The target was an Hpt domain-containing protein from Micrococcaceae, possibly just one domain of it: MPLVDATVLEELEDELAGSGLAQRFARDYTAMWDQRYTRLAAAVESQDRASALDAVISLKITSAMVGGLRLAKLAELLEAVIRRGDFGEGQLLMGRVAEDGGQTVSELQATYILEND

The starting binder was a nanobody (VHH): EVQLLESGGGEVQPGGSLRLSCAASGSTFGNVMMSWYRQAPGKQREWVSTIILSRGIYYAESVKGRFTISRDNAKNTLYLQMSSLRAEDTAVYYCARVFLDTGRGFTFYLYWGQGTLVTVKP

Modelled complex:
């Protein structure tokens, strides 16, 4: 079952009157994935709560915007864990973030980047 | 309930500048996508600019290089700095907050301000 729900970006494109912004979101998301993941992982590793919250909220919102629903829900779980200071559980969740993130990027590349080129 | 209030509109000469503000009540901007839209008389609403968090900044081609979107999370305020204004920029400018309900299959909810009029004299 795919991790990306294509109807999310379709609805967003409708709201933006065909501006191409949805395609830019998908391209930016995939281009920035490694950097975004690295920032989150480093903040969790160092137990930097403020940086980890900023990074995980960014992950949640951007994943939701591109239709990455499983990853967005995982980021929501991780956000709650970070807020309560449970960096042990936070570290355990990072493996799932990496796995789901990789698949999310792959699906976006196949659906939005290759299809529109 | 979130309420959005725009301000900073007015009359300006071509080539002039204005800074629009959008104050929000009830919650911070840190967790949402914020946008500016405009509607000129007799035309459809047009997307102007979007900011997601602090780093996802996007512009319509018609305003790129002339308008700058920003936000101040501490003041719960979204800004649009407009420069090199032209007659075709005359419109009512609206800010919008896009709320995504992840618990309901990612349903989009739009909250709009009441608008602020920008008039660029011919």
């Amino acid at each position: 079952m795919p991790l990306v729900d294509a109807t999310v970006l379709e609805e967003l494109e409708d709201e933006l009157a065909g501006s191409g912004l949805a395609q830019r979101f998908a391209r930016d998301y995939t281009a920035m994935w490694d950097q975004r993941y690295t920032r989150l992982a480093a903040a969790v590793e160092s137990q930097d709560r403020a940086s980890a919250l900023d990074a995980v909220i960014s992950l949640k919102i951007t994943s939701a915007m591109v239709g990455g629903l499983r990853l967005a829900k995982l980021a929501e779980l991780l956000e709650a864990v970070i807020r309560r200071g449970d960096f042990g559980e936070g570290q355990l969740l990072m493996g799932r973030v990496a796995e789901d993130g990789g698949q999310t990027v792959s699906e976006l590349q196949a659906t939005y980047i290759l299809e529109n080129d | 309930e979130v309420q959005l209030l725009e301000s900073g509109g007015g009359e300006v000469q071509p080539g002039g500048s204005l800074r629009l503000s959008c104050a929000a009540s009830g919650s911070t901007f840190g967790n949402v996508m914020m946008s500016w839209y405009r509607q000129a008389p007799g035309k459809q609403r047009e997307w102007v600019s979007t900011i997601i968090l602090s780093r996802g900044i996007y512009y319509a081609e018609s305003v790129k290089g002339r308008f700058t979107i920003s936000r101040d999370n501490a003041k719960n305020t979204l800004y649009l700095q407009m420069s090199s204004l032209r007659a075709e920029d005359t419109a009512v400018y609206y800010c919008a907050r896009v709320f995504l309900d992840t618990g309901r299959g990612f349903t989009f909810y739009l909250y709009w301000g009441q608008g602020t009029l920008v008039t660029v004299k011919p």

The site was almost entirely helical. Its hydrophobic residues included target L12, L16, L21, F25, M32, I61, A64 and M65, and its charged ones included E15, R24, D28, R36 and K60. The starting nanobody met it with all three CDR loops and with framework residues Y37 and W47. Numbering runs sequentially along each chain and follows no antibody scheme.

All structures were predicted, and the binding outcomes were computed from their interfaces rather than measured.

## Mutant 1: position 98

Swapping V to R at position 98, in CDR3, was predicted to boost binding. The valine had made no steady contact, whereas the arginine formed a salt bridge with target E15. Its length and positive charge probably let it use an acidic partner that valine could not reach. This mutant became the current lead.

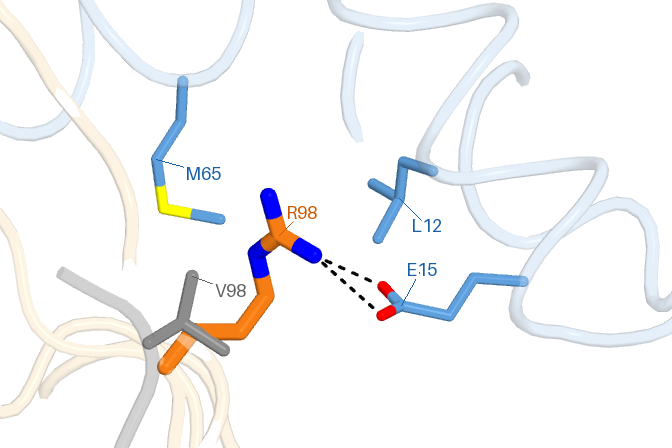
V to R at position 98, with the old side chain in gray, the new one in orange, and target L12, E15 and M65 in blue. Dashes in these pictures mark polar contacts in a single prediction; the text follows the consensus of the predictions, so the two can differ.

## Mutant 2: position 29

With F to S at position 29, in CDR1, predicted affinity stayed about the same. Neither residue engaged the target consistently, which may be why losing a large ring mattered so little. The current lead was kept.

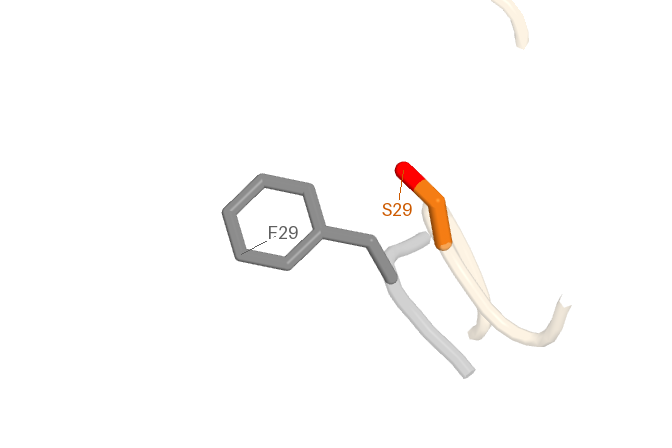
F to S at position 29, with the old binder laid onto the new pose and no target residue near enough to draw.

## Mutant 3: position 55

The CDR2 swap of R to Y at position 55 left predicted binding essentially unchanged. In the current lead, the arginine had no steady partner. The tyrosine lay against target F25, M32, R36 and T62 and hydrogen-bonded to the backbone of D28. The contacts did not explain why this brought no gain, and the swap was not adopted.

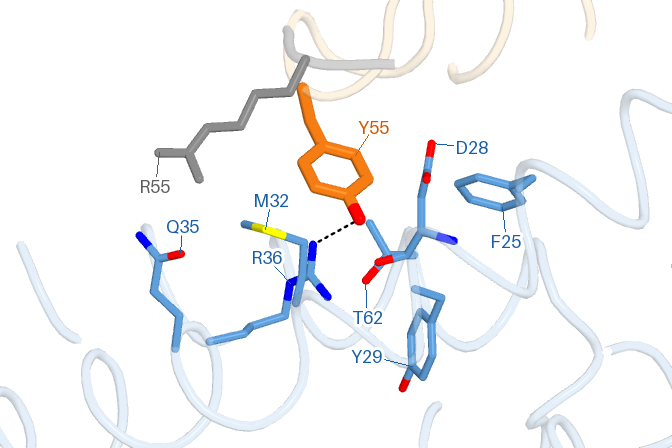
R to Y at position 55, with target residues including F25, D28, M32, R36 and T62.

## Mutant 4: position 58

Predicted affinity decreased sharply with Y to F at position 58, in CDR2. The tyrosine had rested against target L21 and hydrogen-bonded to D28, while the mutant could not be placed reliably on the target. Phenylalanine lacks only the hydroxyl, so the bond to D28 was probably an important anchor. The tyrosine stayed.

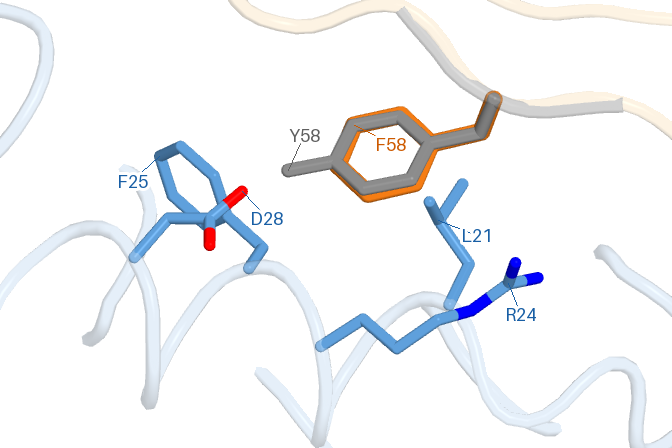
Y to F at position 58, laid onto the earlier design's pose beside target L21, R24, F25 and D28.

## Mutant 5: positions 29 and 100

Together, F to L at position 29 and L to D at position 100 were predicted to diminish binding. Binder F29 had no steady contact, but L100, in CDR3, had touched target I61 and A64. The mutant gave no dependable pose. A carboxylate facing that nonpolar patch was the likelier cause, although neither swap was tested alone. Both were dropped.

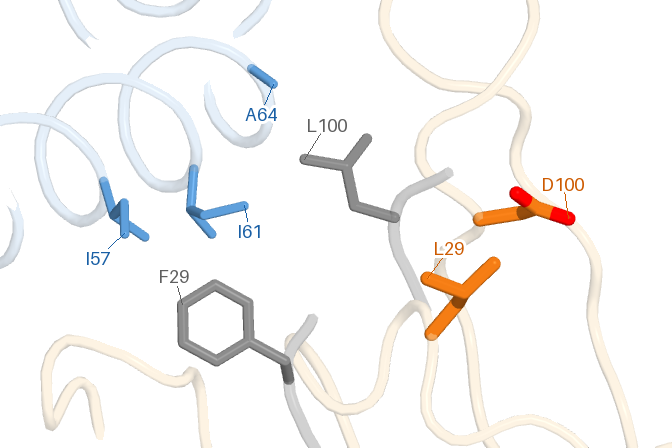
L to D at position 100 and F to L at position 29, with target I57, I61 and A64.

## Mutant 6: position 33

Changing M to Q at position 33, in CDR1, made little difference to predicted affinity. The methionine had packed against target L12, and the more polar glutamine only grazed L12 and M65. The position seemed to tolerate looser contact, but the current lead stood.

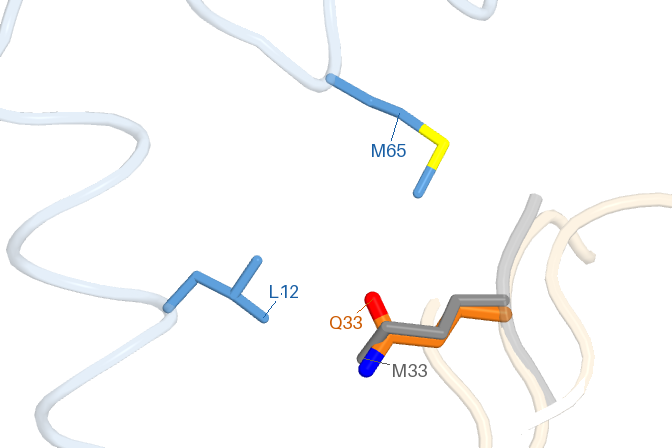
M to Q at position 33, with target L12 and M65.

## Mutant 7: positions 58 and 102

Pairing Y to R at position 58 with T to N at position 102 was predicted to diminish binding greatly. Binder Y58 had contacted target L21 and D28, and T102, in CDR3, had leaned on target K60. No reliable pose emerged, and neither swap was kept. Mutant 4 made the lost tyrosine the main suspect, though this pair could not separate the two effects.

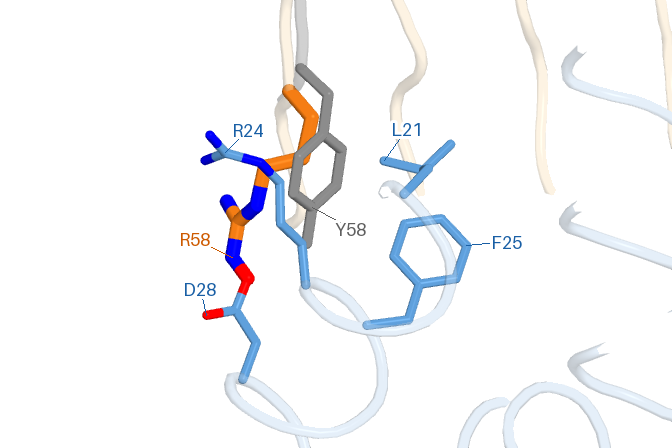
Y to R at position 58, with target L21, R24, F25 and D28.

## Mutant 8: position 58

With Y to T at position 58, predicted affinity decreased steeply. The binder's placement became uncertain, and the swap was rejected. Threonine has a hydroxyl, but it was probably too short to reach target D28 or to cover L21 as the tyrosine had.

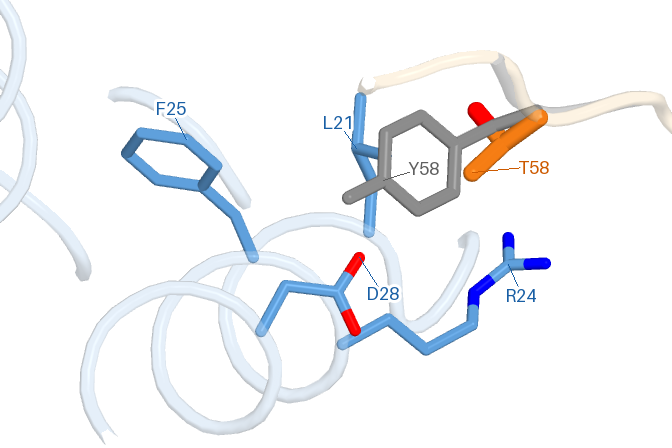
Y to T at position 58, laid onto the earlier design's pose beside target L21, R24, F25 and D28.

## Mutant 9: positions 106 and 110

Two CDR3 swaps, F to Y at position 106 and L to F at position 110, left predicted binding about level. Binder Y106 kept contact with target A64, A72 and K73, traded K60 for L69, and hydrogen-bonded to E76 and the A72 backbone. Binder F110 lost the leucine's contact with target E15.

Elsewhere, binder F108 reached target V8, while binder I52 and L100 parted from target M65 and I61, respectively. Gains and losses may have cancelled, and the current lead remained.

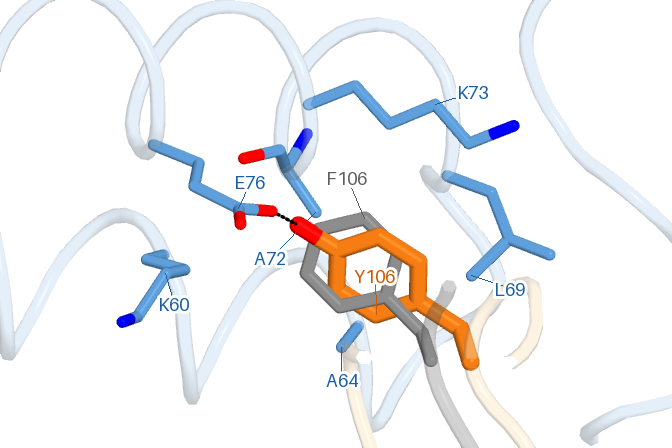
F to Y at position 106, with target K60, A64, L69, A72, K73 and E76.

## Mutant 10: position 58

On its own, Y to R at position 58 was predicted to diminish binding severely. There was again no trustworthy pose, and the swap was discarded. This change alone was therefore enough to account for mutant 7. Arginine could in principle pair with target D28, but it apparently could not replace a rigid ring that touched L21 while positioning a hydroxyl.

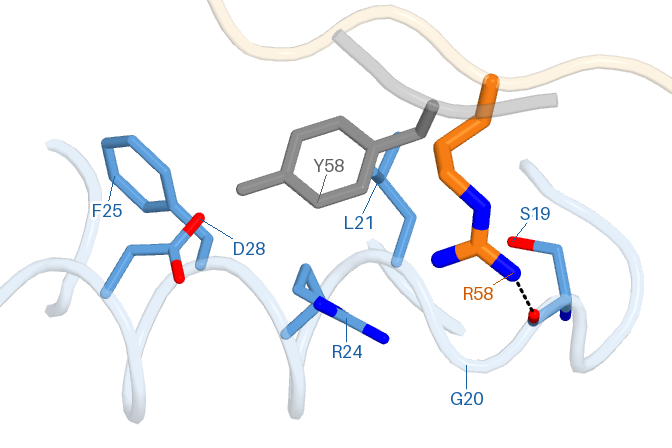
Y to R at position 58, with target S19, G20, L21, R24, F25 and D28.

## Mutant 11: position 56

Predicted affinity increased with G to F at position 56, in CDR2. Glycine had offered no steady contact, whereas the new ring settled against target F25, D28 and M32. Neighbouring binder R55 also came to touch M32. The gain plausibly came from covering a largely hydrophobic patch. This mutant, which also carried R98, became the current lead.

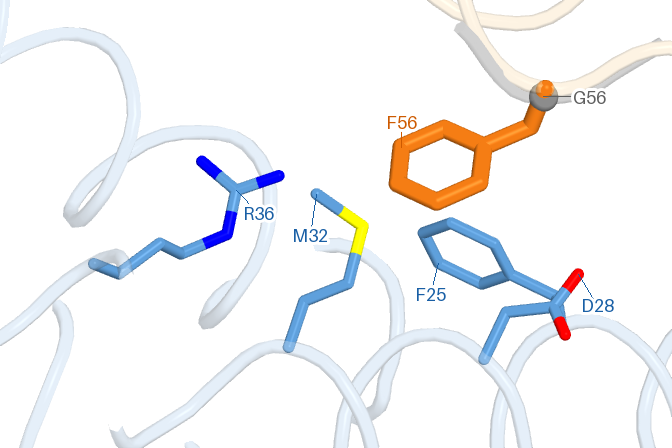
G to F at position 56, with target F25, D28, M32 and R36.

## Mutant 12: position 104

Swapping R to G at position 104, in CDR3, had no clear effect on predicted binding. Neither residue held a contact with the target, so the side chain appeared dispensable. The current lead kept its arginine.

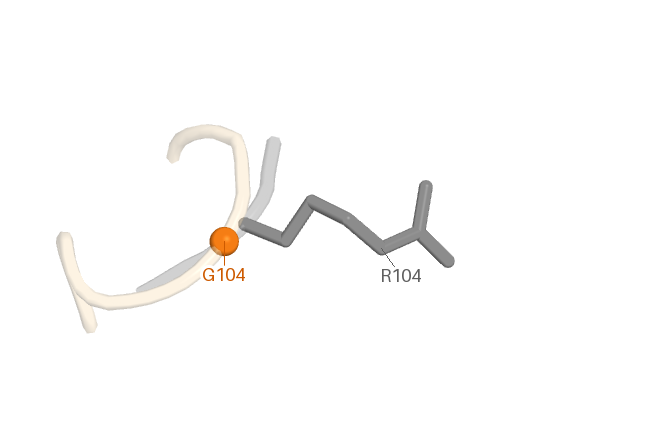
R to G at position 104, with no target residue near enough to draw.

## Mutant 13: position 102

The swap of T to R at position 102 was predicted to diminish binding. The threonine had only brushed target K60 and E76. The arginine formed a salt bridge with target E79 but sat close to the positive K60 and R83. Binder Y37 also lost its hydrogen bond to the backbone of target E15, and binder L110 lost contact with the same residue. Repulsion and these losses probably outweighed the new bridge, and the swap was dropped.

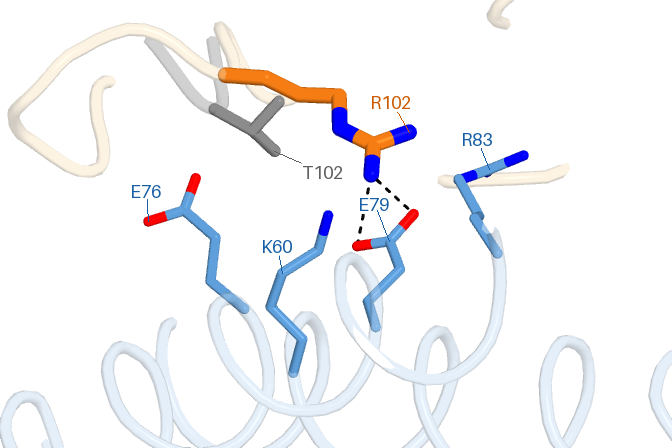
T to R at position 102, with target K60, E76, E79 and R83.

## Mutant 14: position 56

Predicted affinity decreased with F to L at position 56. The leucine still touched target F25 but no longer reached D28 or M32. Hydrophobicity alone seemed insufficient, as the broad ring covered more of the patch than either leucine or glycine. The phenylalanine was retained.

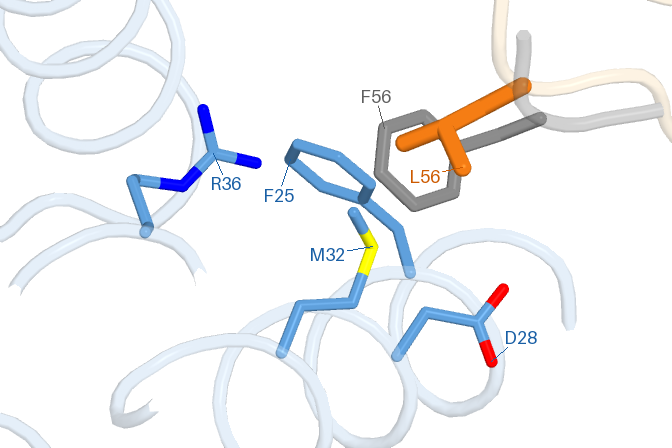
F to L at position 56, with target F25, D28, M32 and R36.

## Mutant 15: positions 29 and 55

Combining F to S at position 29 with R to E at position 55 was predicted to boost binding. Binder position 29 still had no steady contact. Where R55 had touched target M32, the glutamate made a salt bridge with target R36 and a hydrogen bond to S58. Binder T102 also settled against target K60.

The charge reversal was the likely source of the gain, since the serine alone had changed little on an earlier lead. Both swaps passed into the current lead.

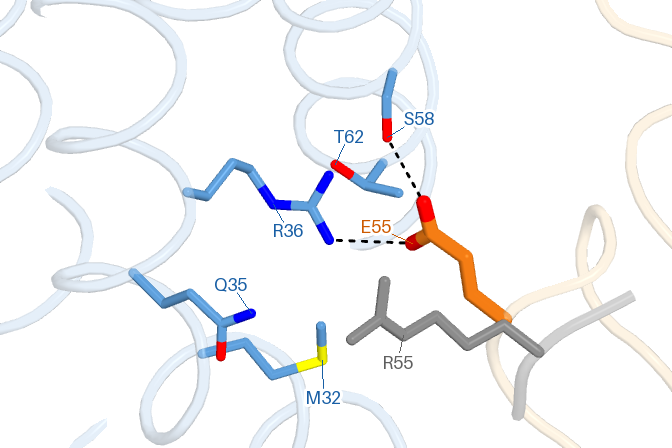
R to E at position 55, with target M32, Q35, R36, S58 and T62.

## Mutant 16: positions 100 and 106

With L to M at position 100 and F to W at position 106, predicted affinity decreased. Both residues kept their old partners, with the methionine adding target A64 and the tryptophan adding E76. In the framework, binder K64 came near the like-charged target R24. The local contacts did not explain the loss, and it could not be assigned to either swap. Neither was carried forward.

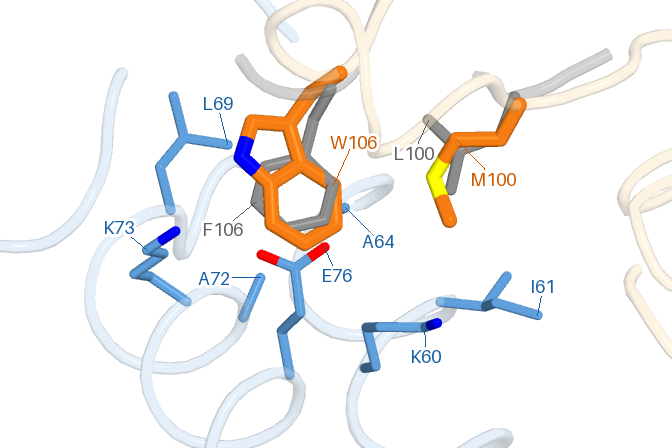
F to W at position 106 and L to M at position 100, with target residues including K60, I61, A64, A72, K73 and E76.

## Mutant 17: position 53

Predicted affinity held roughly steady with L to D at position 53, in CDR2. The leucine had touched target I61. The aspartate instead formed a salt bridge with R36, hydrogen-bonded to S58 and lay against S58 and T62.

Binder E55 gained a salt bridge with target R39, and binder F56 reached target Y29 and T62. However, binder L100 lost target I61, and binder T102 and F106 lost target K60. Gains in CDR2 may have been offset in CDR3, and the swap was not adopted.

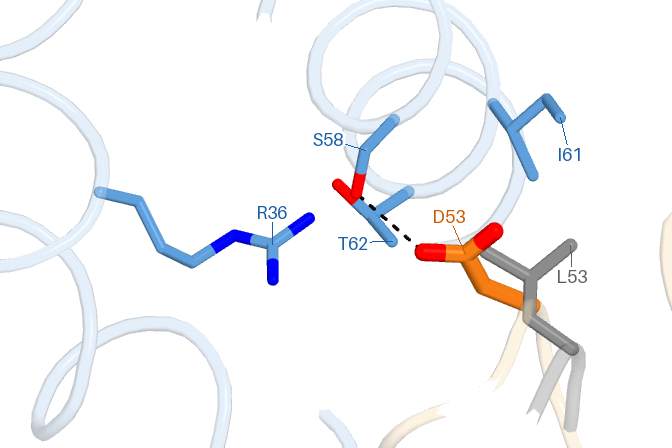
L to D at position 53, with target R36, S58, I61 and T62.

## The final design and the target's preferences

The best design overall was mutant 15: EVQLLESGGGEVQPGGSLRLSCAASGSTSGNVMMSWYRQAPGKQREWVSTIILSEFIYYAESVKGRFTISRDNAKNTLYLQMSSLRAEDTAVYYCARRFLDTGRGFTFYLYWGQGTLVTVKP

It carried F to S at position 29, R to E at position 55, G to F at position 56 and V to R at position 98. Its predicted affinity had increased greatly over the start, and its interface was modelled with confidence.

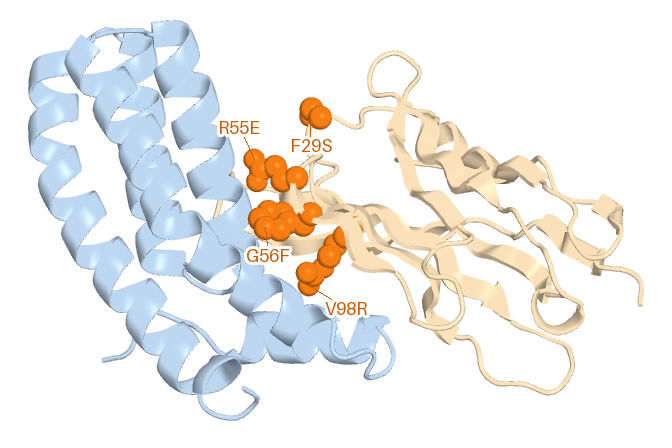
The whole final complex, with the target in pale blue, the binder in pale orange and the side chains that differ from the start as orange spheres.

The predictions most strongly favored tyrosine at binder position 58, with its ring against target L21, R24 and F25 and a hydrogen bond to D28. They also favored a broad aromatic ring at 56 over target F25 and M32, arginine at 98 opposite target E15 and, probably, glutamate at 55 opposite target R36. Binder V32, M33, W47, I52, L100, F106 and F108 supplied much of the remaining hydrophobic contact, though several were never varied.

The models disfavored F, T or R at binder position 58, a smaller residue at 56, and arginine at 102 beside target K60 and R83. Aspartate at 100, and methionine at 100 with tryptophan at 106, also looked best avoided, though that evidence came only from double swaps. Extra contacts alone did not ensure higher predicted affinity. The gains came from placing a complementary charge or a ring at underused positions while leaving Y58 intact.